Mutating a nanobody against a Methylomicrobium lacus response regulator

The target, a response regulator transcription factor from Methylomicrobium lacus (possibly one domain of it): MDNECIVFLVDDNEVIRDSLSLSLRLAGFTIETYASGPDFLNAYGEYRPGCLLIDLHMPRMNGLEVQQELNRRNIQMPIIFMTGYGTAQDATASLKAGAVDFLIKPISGSILYARIHDALSQVCPTHTVPARRLQRK

The starting nanobody, numbered sequentially rather than by an antibody scheme: QVQLQESGGGLVQPGGSLRLSCAASGSDIKDHDAGWYRQAPGKQREPVAISLDEDVNLYAEPVKGRFTISRDNAQNKVYLQMNSLKPEDTAVYYCWLLDWRRRSRSWGQGTQVTVSS

A model of the two together, with the target as the first chain:
């Protein structure tokens, strides 16, 4: 069994999904991408260590509804919301429901990568967390 | 509407240097991720470098240590300094900007770089 640690990226916008997954891969992260909450939930299954990087506003199933479903399934996964359209109310609701972070775009790349690294370290007991190439360089 | 214009391409011998420039209009680059892709004949377009902000730059493995991306927010330009050029670097180089709020990416028309003896 691999102890691979994955960033699950969920965003309905192809441009954002493509650009963010590229930058995360270049920074050394292992990424899986999904265009919707239902696609992510159907593919996730069980016992896959990682963190969820998810947009708040998506058709059919928004990011908070994905969080609620993970909670219903008793899945303990760090969740980082990343959105261009968040309110203080959205941030409060997501954090009260157990999200580890709520980030509004645009955001500093160094901040984003530090938050992902911290989230992964909560659930991935490996000695090899992806190197943060953004620091220098 | 964001418009991008690349310049600085040309013919260069192996080991030489070029500096590509990308002038943006219609939006401030400080609010965008910016980067460079390249496309060699018969190949898919591939990433070269990404600037997330003034402090964070990322590079594709084949160009690490040889290429440097930078930005000048005051002049609204993005640059790619290419050193130690190899024939494998021959391609059309495209600048792009990502607008997070509009959830869209804009592309330049490209500038040709040819590395040969």
């Amino acid at each position: 069994m691999d102890n691979e640690c994955i960033v699950f990226l969920v965003d309905d916008n192809e441009v954002i999904r493509d650009s963010l997954s590229l930058s995360l891969r270049l920074a050394g992260f292992t990424i899986e991408t999904y265009a919707s909450g239902p696609d992510f939930l159907n593919a996730y299954g069980e016992y896959r260590p990682g963190c969820l990087l998810i947009d708040l506003h998506m058709p059919r199933m928004n990011g908070l509804e994905v969080q609620q479903e993970l909670n219903r399934r008793n899945i303990q996964m760090p969740i980082i919301f990343m959105t261009g359209y968040g309110t203080a109310q959205d941030a409060t609701a997501s954090l009260k429901a157990g999200a580890v972070d709520f980030l509004i775009k645009p955001i500093s790349g160094s901040i984003l990568y530090a938050r992902i690294h911290d989230a992964l370290s909560q659930v991935c007991p490996t000695h090899t967390v992806p190197a943060r190439r953004l620091q220098r360089k | 509407q964001v418009q991008l214009q690349e310049s600085g391409g040309g013919l260069v011998q192996p080991g030489g240097s070029l500096r590509l420039s990308c002038a943006a209009s219609g939006s401030d680059i400080k609010d965008h991720d910016a980067g460079w892709y390249r496309q060699a004949p018969g190949k898919q377009r591939e990433p070269v470098a990404i600037s997330l902000d003034e402090d964070v730059n990322l590079y594709a493995e084949p160009v690490k240590g040889r290429f440097t991306i930078s930005r000048d927010n005051a002049q609204n330009k993005v640059y790619l300094q290419m050193n130690s050029l190899k024939p494998e670097d021959t391609a059309v180089y495209y600048c792009w900007l990502l607008d997070w709020r509009r959830r869209s990416r804009s592309w330049g028309q490209g500038t040709q770089v040819t590395v040969s003896s």

All structures here, and every gain, loss or unchanged result, were computed rather than measured.

1. The first mutant was D33Y/V56F. D33 in CDR1 had no consistent target contact, while V56 in CDR2 touched target G109, S110 and L134. The pair was predicted to stabilize the complex and became the running best. Y33 lay against target L20 and G109 and hydrogen-bonded to the I107 backbone, and F56 reached target Y113. Both rings probably covered surface that smaller side chains had left exposed.

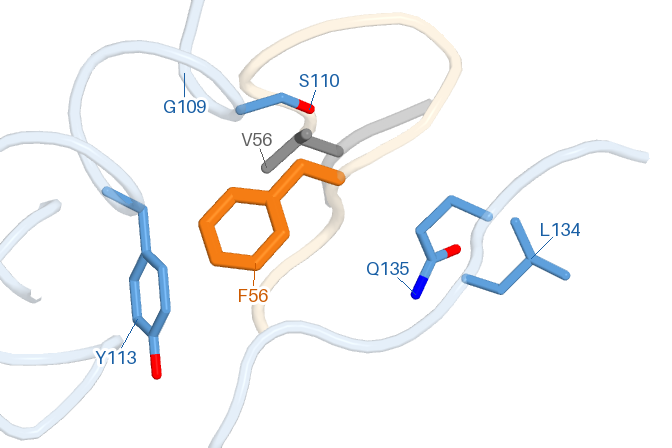
V56F near target G109, S110 and Y113, with the old side chain gray, the new one orange and target residues blue. In every panel, a dashed line is a polar contact in that particular model; only those that persist from model to model count as bonds in the text.

2. F56W/R105L altered F56, which rested on target G109, S110 and Y113, and R105 in CDR3, which grazed target V15, D18 and S19. This mutant was expected to be a much weaker binder and was dropped. W56 gained target R133 but left G109, and L105 no longer approached D18. The indole may have been too bulky, or the positive charge may have been missed.

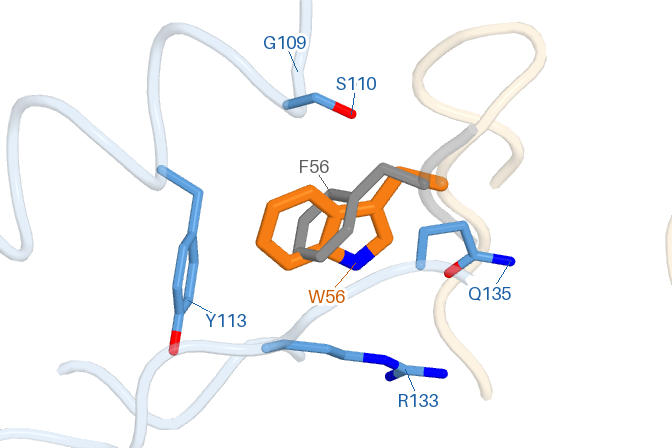
F56W beside target G109, S110, Y113 and R133.

3. In L52Y/R101Y/R105S, the CDR2 leucine had touched target G109, while the CDR3 arginines had brushed target P106 (R101) and V15, D18 and S19 (R105). The mutations were predicted to be damaging and were not kept. Y52 added target S23, Y101 settled against P106, and S105 only skimmed V15. Losing two positive charges may have outweighed the extra packing.

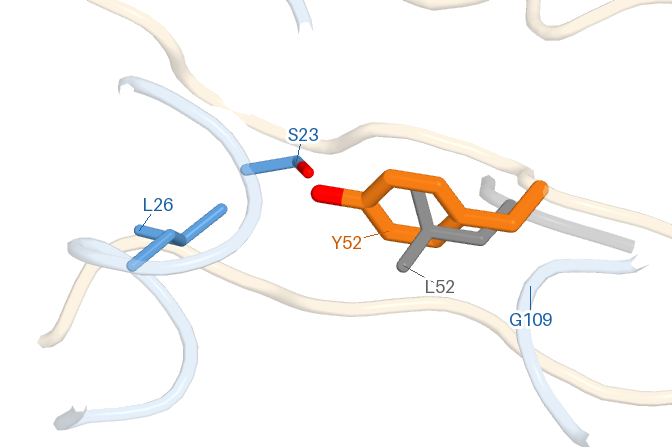
L52Y with target S23, L26 and G109.

4. Y33Q/R103E replaced Y33, which met target L20, G109 and the I107 backbone, and R103 in CDR3, which formed salt bridges with target D11 and D12 but lay near target K105. The pair was predicted to be tolerated, without displacing the running best. Q33 lost the tyrosine's hydrogen bond and most of its packing. E103 paired with target K105 and hydrogen-bonded to N13, though near acidic D11 and D55. A loss at one position may have offset a gain at the other.

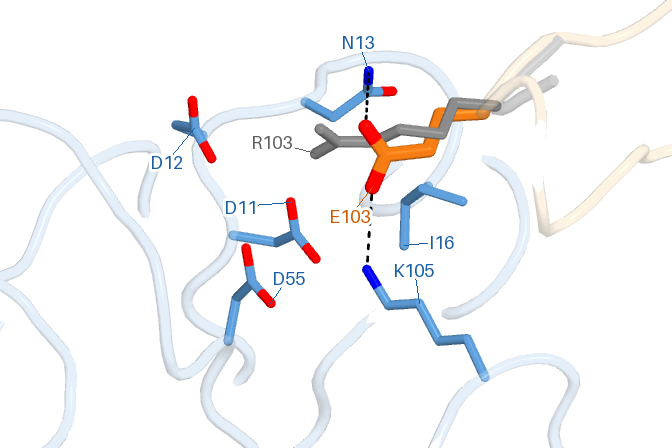
R103E among target D11, D12, N13, D55 and K105.

5. L58I/S104I changed a CDR2 leucine lying against target S23, L26 and A27 and a CDR3 serine that just reached target V15. It was predicted to destabilize the complex and was discarded. Both isoleucines retained the old partners, so the contacts did not explain the decline.

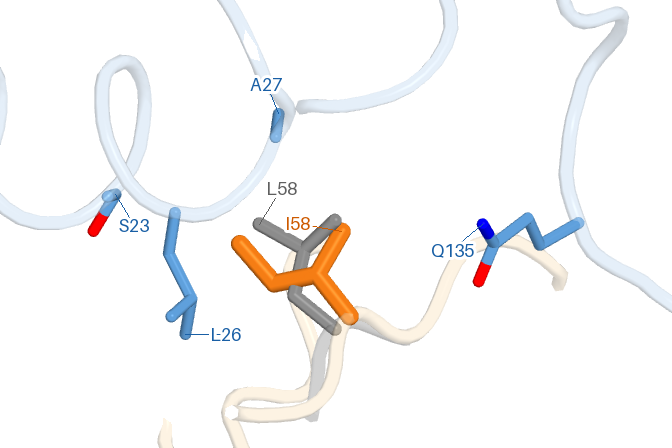
L58I next to target S23, L26 and A27.

6. Next came H32K/L98F/W100M. H32 in CDR1 had no regular partner. In CDR3, L98 touched target S19, and W100 touched target I16, L20, K105, P106 and I107. A stronger binder was expected, and it became the running best. F98 spread across target V15, I16, S19 and L20, M100 kept the tryptophan's partners except L20, and K32 made no lasting contact. Binder R105 also gained a salt bridge to target D18. The slimmer methionine may have made room for the phenylalanine on this largely hydrophobic helix face.

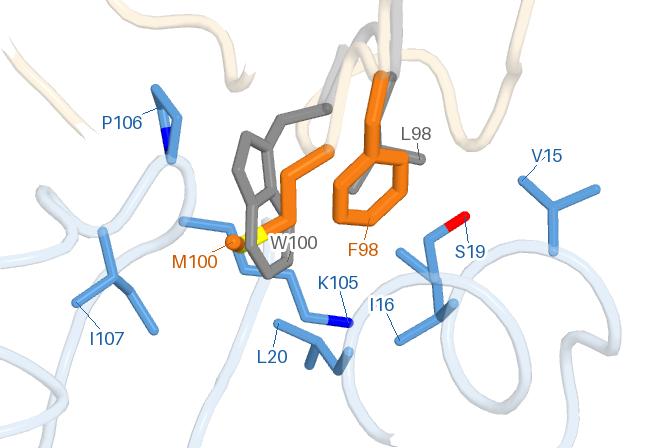
L98F and W100M against target V15, I16, S19, L20 and K105 to I107.

7. L58R/R101D mutated L58, then touching target L26, A27 and Y113, and R101, which rested on target P106. The mutant was predicted to destabilize the complex severely and was rejected. R58 lost target Y113 and came close to R133, while D101 only grazed target K105 and P106. Placing a charge on a nonpolar patch, near another arginine, was a plausible cause, although D101 could have contributed.

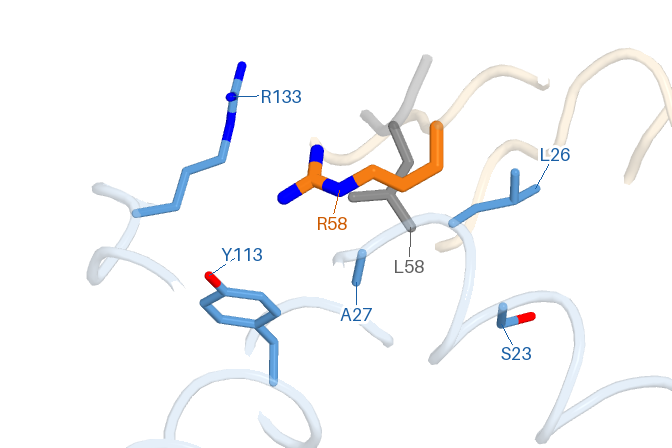
L58R near target L26, A27, Y113 and R133.

8. D53Y/S104R replaced D53 in CDR2, which hydrogen-bonded to target S110 and the backbone of G109 and S110, and S104, at the edge of target V15. The pair was predicted to be highly damaging and was abandoned. No reliable binding arrangement emerged. Aspartate is well suited to capping the exposed backbone amides at the start of a helix, as here, and a bulky tyrosine probably could not substitute.

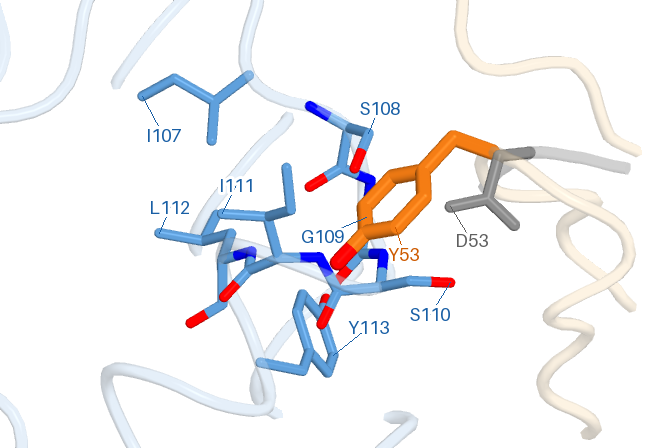
D53Y laid onto the earlier design's pose, beside target I107 to Y113.

9. In D31L/R103T, D31 in CDR1 had lightly touched target P106, and R103 had lain against target N13 and I16, close to K105. A far weaker binder was expected, so the running best stood. The mutant could not be placed on the target with confidence, leaving no contacts to show which mutation was responsible.

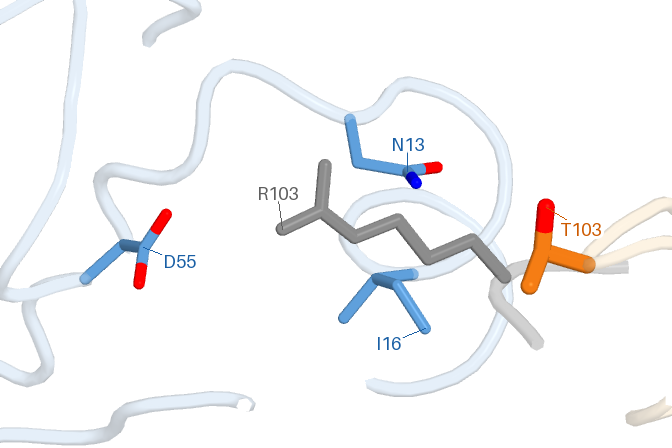
R103T with target N13, I16 and D55.

10. I50L/R103E changed I50 in CDR2, which touched target S23 and L26, and again R103, beside target N13, I16 and K105. This combination was predicted to be advantageous and became the running best. L50 kept the same partners, while neighboring L52 gained target S23 and a backbone-to-backbone hydrogen bond with G109. E103 hydrogen-bonded to target N13 and formed a salt bridge with K105. Turning repulsion into attraction probably helped despite nearby target D11, but the leucine may have shared the credit.

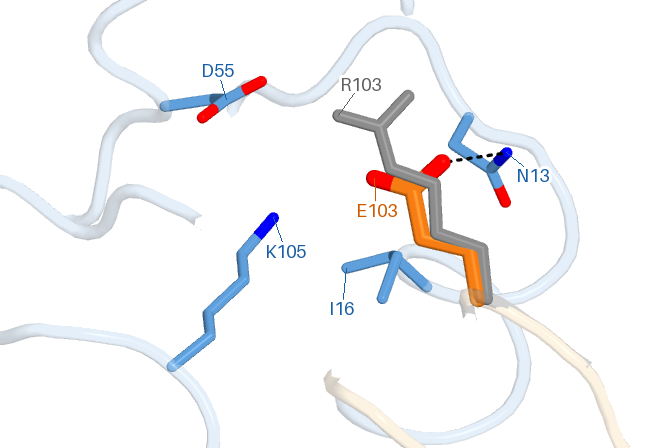
R103E among target N13, I16, D55 and K105.

11. L52Y/F56A/Y59Q lay wholly within CDR2. L52 had contacted target S23 and G109, F56 had covered target G109, Y113, R133 and Q135, and Y59 had skimmed target L26. The mutant was predicted to destabilize the complex greatly and was dropped. Y52 lost the backbone hydrogen bond, A56 merely brushed target S110, and Q59 stayed peripheral. Losing both the phenyl ring and that bond probably loosened the loop's hold.

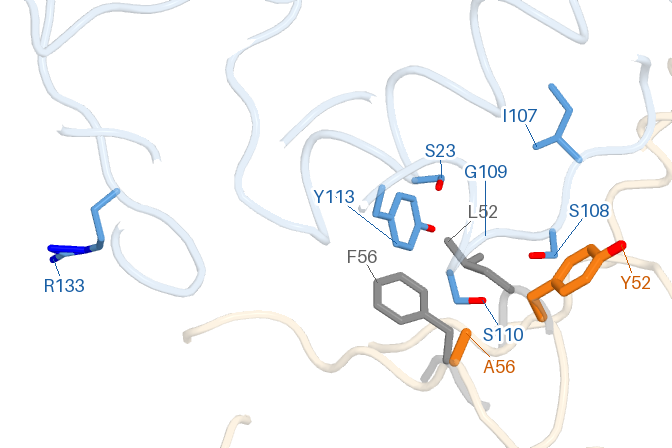
L52Y and F56A near target S23, S108 to S110, Y113 and R133.

12. L58I/R101F altered L58, against target L26 and A27, and R101, against target P106. Binding was expected to be about unchanged, and the running best was retained. Both new residues kept those partners, suggesting that neither position demanded one exact side chain. This also hinted that S104I caused the decline in mutant 5, although the background differed.

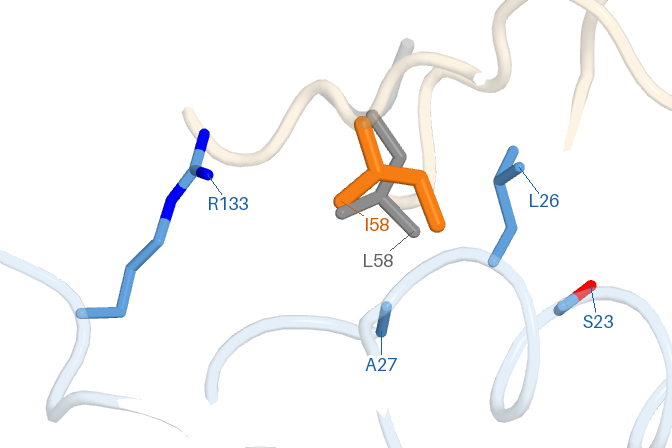
L58I beside target S23, L26, A27 and R133.

13. L52Q/R105Y replaced L52, which touched target S23 and bonded to the G109 backbone, and R105, which touched target V15 and paired with D18. The mutations were predicted to be damaging and were set aside. Q52 hydrogen-bonded to target S23 but lost the backbone bond, and Y105 kept only V15. The new polar contact apparently could not repay those losses.

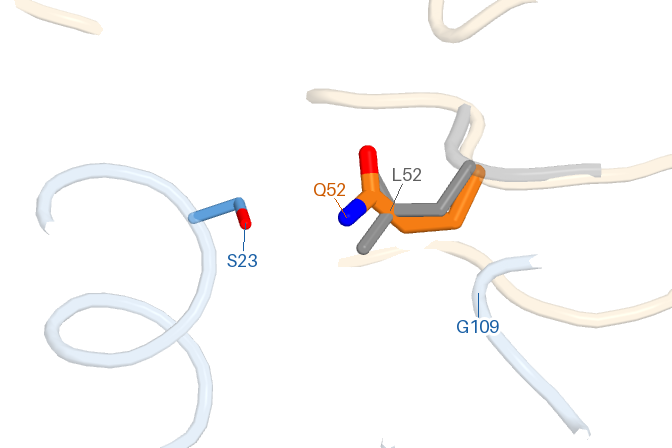
L52Q with target S23 and G109.

14. In Y33N/R105I, the tyrosine had contacted target L20, S23, G109 and the I107 backbone, and the arginine target V15 and D18. The result was expected to be a weaker binder and was not carried forward. N33 made no persistent contact, and I105 touched V15 without a salt bridge. Asparagine was probably too short, and isoleucine offered the target's aspartate no countercharge.

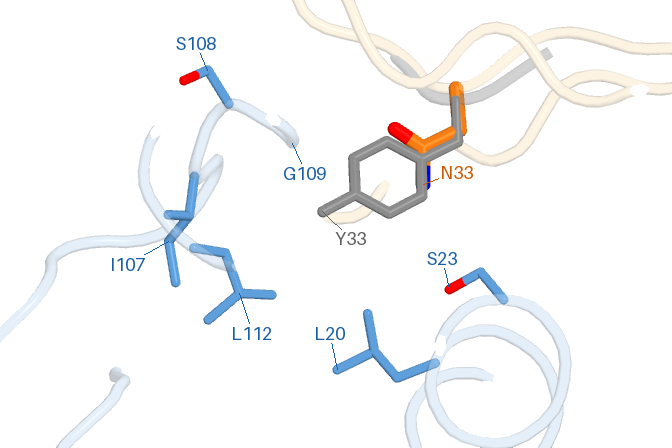
Y33N near target L20, S23, I107 and G109.

15. L50P/Y59F changed L50, resting on target S23 and L26, and Y59, on the fringe of L26. The pair was predicted to destabilize the complex and was discarded. P50 retained only L26, and F59 had no consistent contact. Proline, which lacks a backbone amide hydrogen, may also have distorted the strand leading into the CDR2 turn.

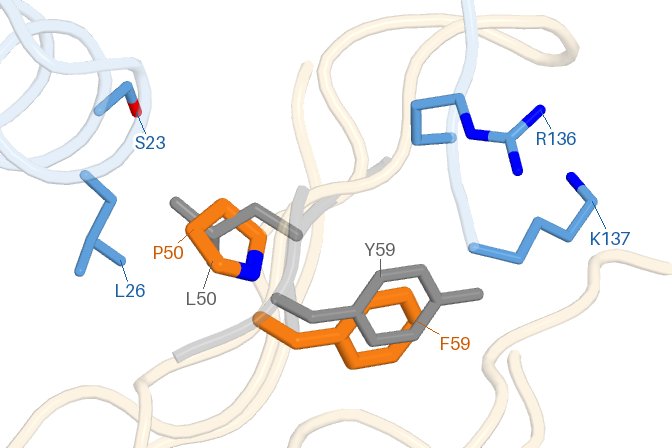
L50P and Y59F with target S23, L26, R136 and K137.

16. Y33F/F56D mutated Y33, which hydrogen-bonded to the target's I107 backbone, and F56, which covered target G109, Y113, R133 and Q135. A much weaker binder was expected, and the running best remained. F33 kept the ring's packing but lost the hydrogen bond. D56 formed a salt bridge with target R133 but left G109 and Y113, and binder D53 lost its bond to G109. An exposed ion pair was probably poor compensation for the missing ring and hydroxyl.

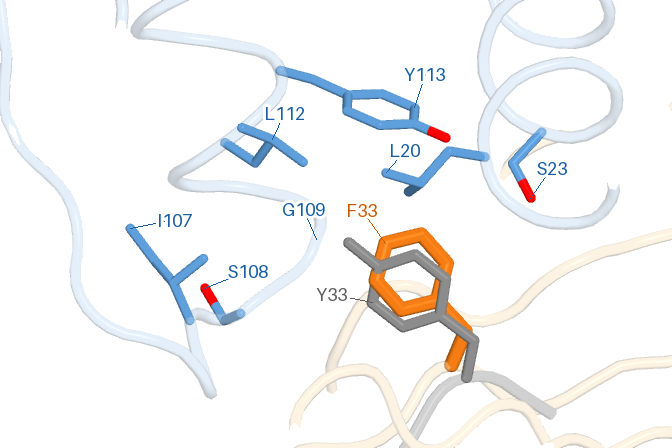
Y33F among target L20, S23, I107, G109 and Y113.

17. Y59S/S104R changed two residues that only grazed the target, at L26 and V15 respectively. Both together were predicted to be tolerated, with no clear gain, and were not adopted. S59 and R104 remained just as peripheral. This pointed to D53Y as the likelier cause of the large decline in mutant 8.

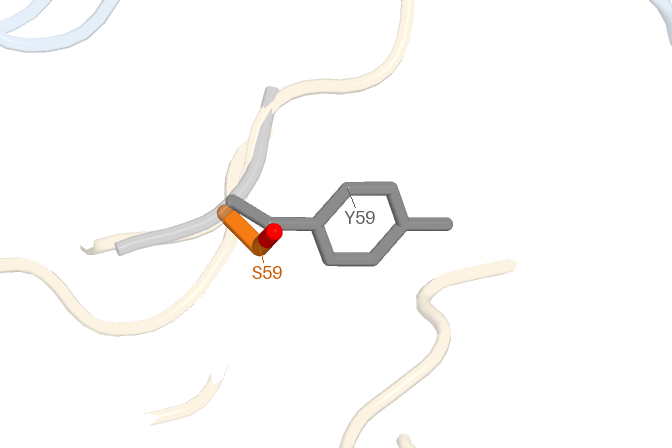
Y59S, with no target residue close enough to be drawn.

The overall best was mutant 10, carrying H32K/D33Y/I50L/V56F/L98F/W100M/R103E and expected to be a much stronger binder than the starting nanobody: QVQLQESGGGLVQPGGSLRLSCAASGSDIKDKYAGWYRQAPGKQREPVALSLDEDFNLYAEPVKGRFTISRDNAQNKVYLQMNSLKPEDTAVYYCWLFDMRRESRSWGQGTQVTVSS

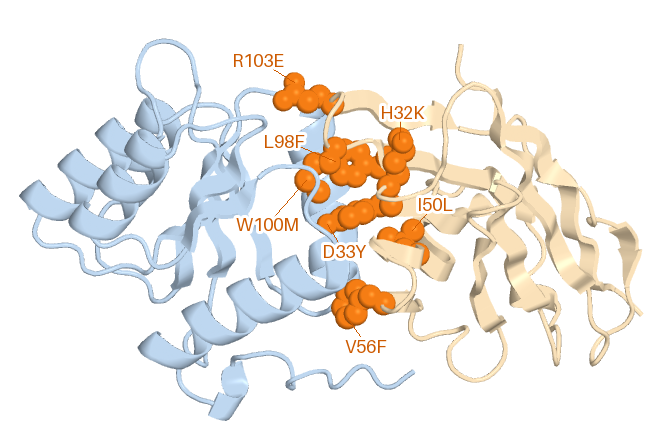
The final complex, with the target pale blue, the binder pale orange and side chains that differ from the start as orange spheres.

The predictions favor a binder that grips the target's I107 to Y113 segment. Tyrosine at binder position 33 supplies both a ring and a hydrogen bond to the I107 backbone, aspartate at 53 caps the helix, and leucine at 52 and phenylalanine at 56 cover G109. Along the target's V15 to A27 helix, they favor aliphatic residues at binder positions 50 and 58 and phenylalanine at 98, with methionine at 100 reaching across to target K105 to I107. At the rim, they favor glutamate at 103 facing target K105 and arginine at 105 facing target D18, while positions 59, 101 and 104 accept some substitutions.

Since mutations always came in groups, the warnings are inferences. The predictions disfavor shortening residue 33, proline at 50, tyrosine or glutamine at 52, bulk at 53, tryptophan, alanine or aspartate at 56, positive charge at 58, and loss of the arginine at 105.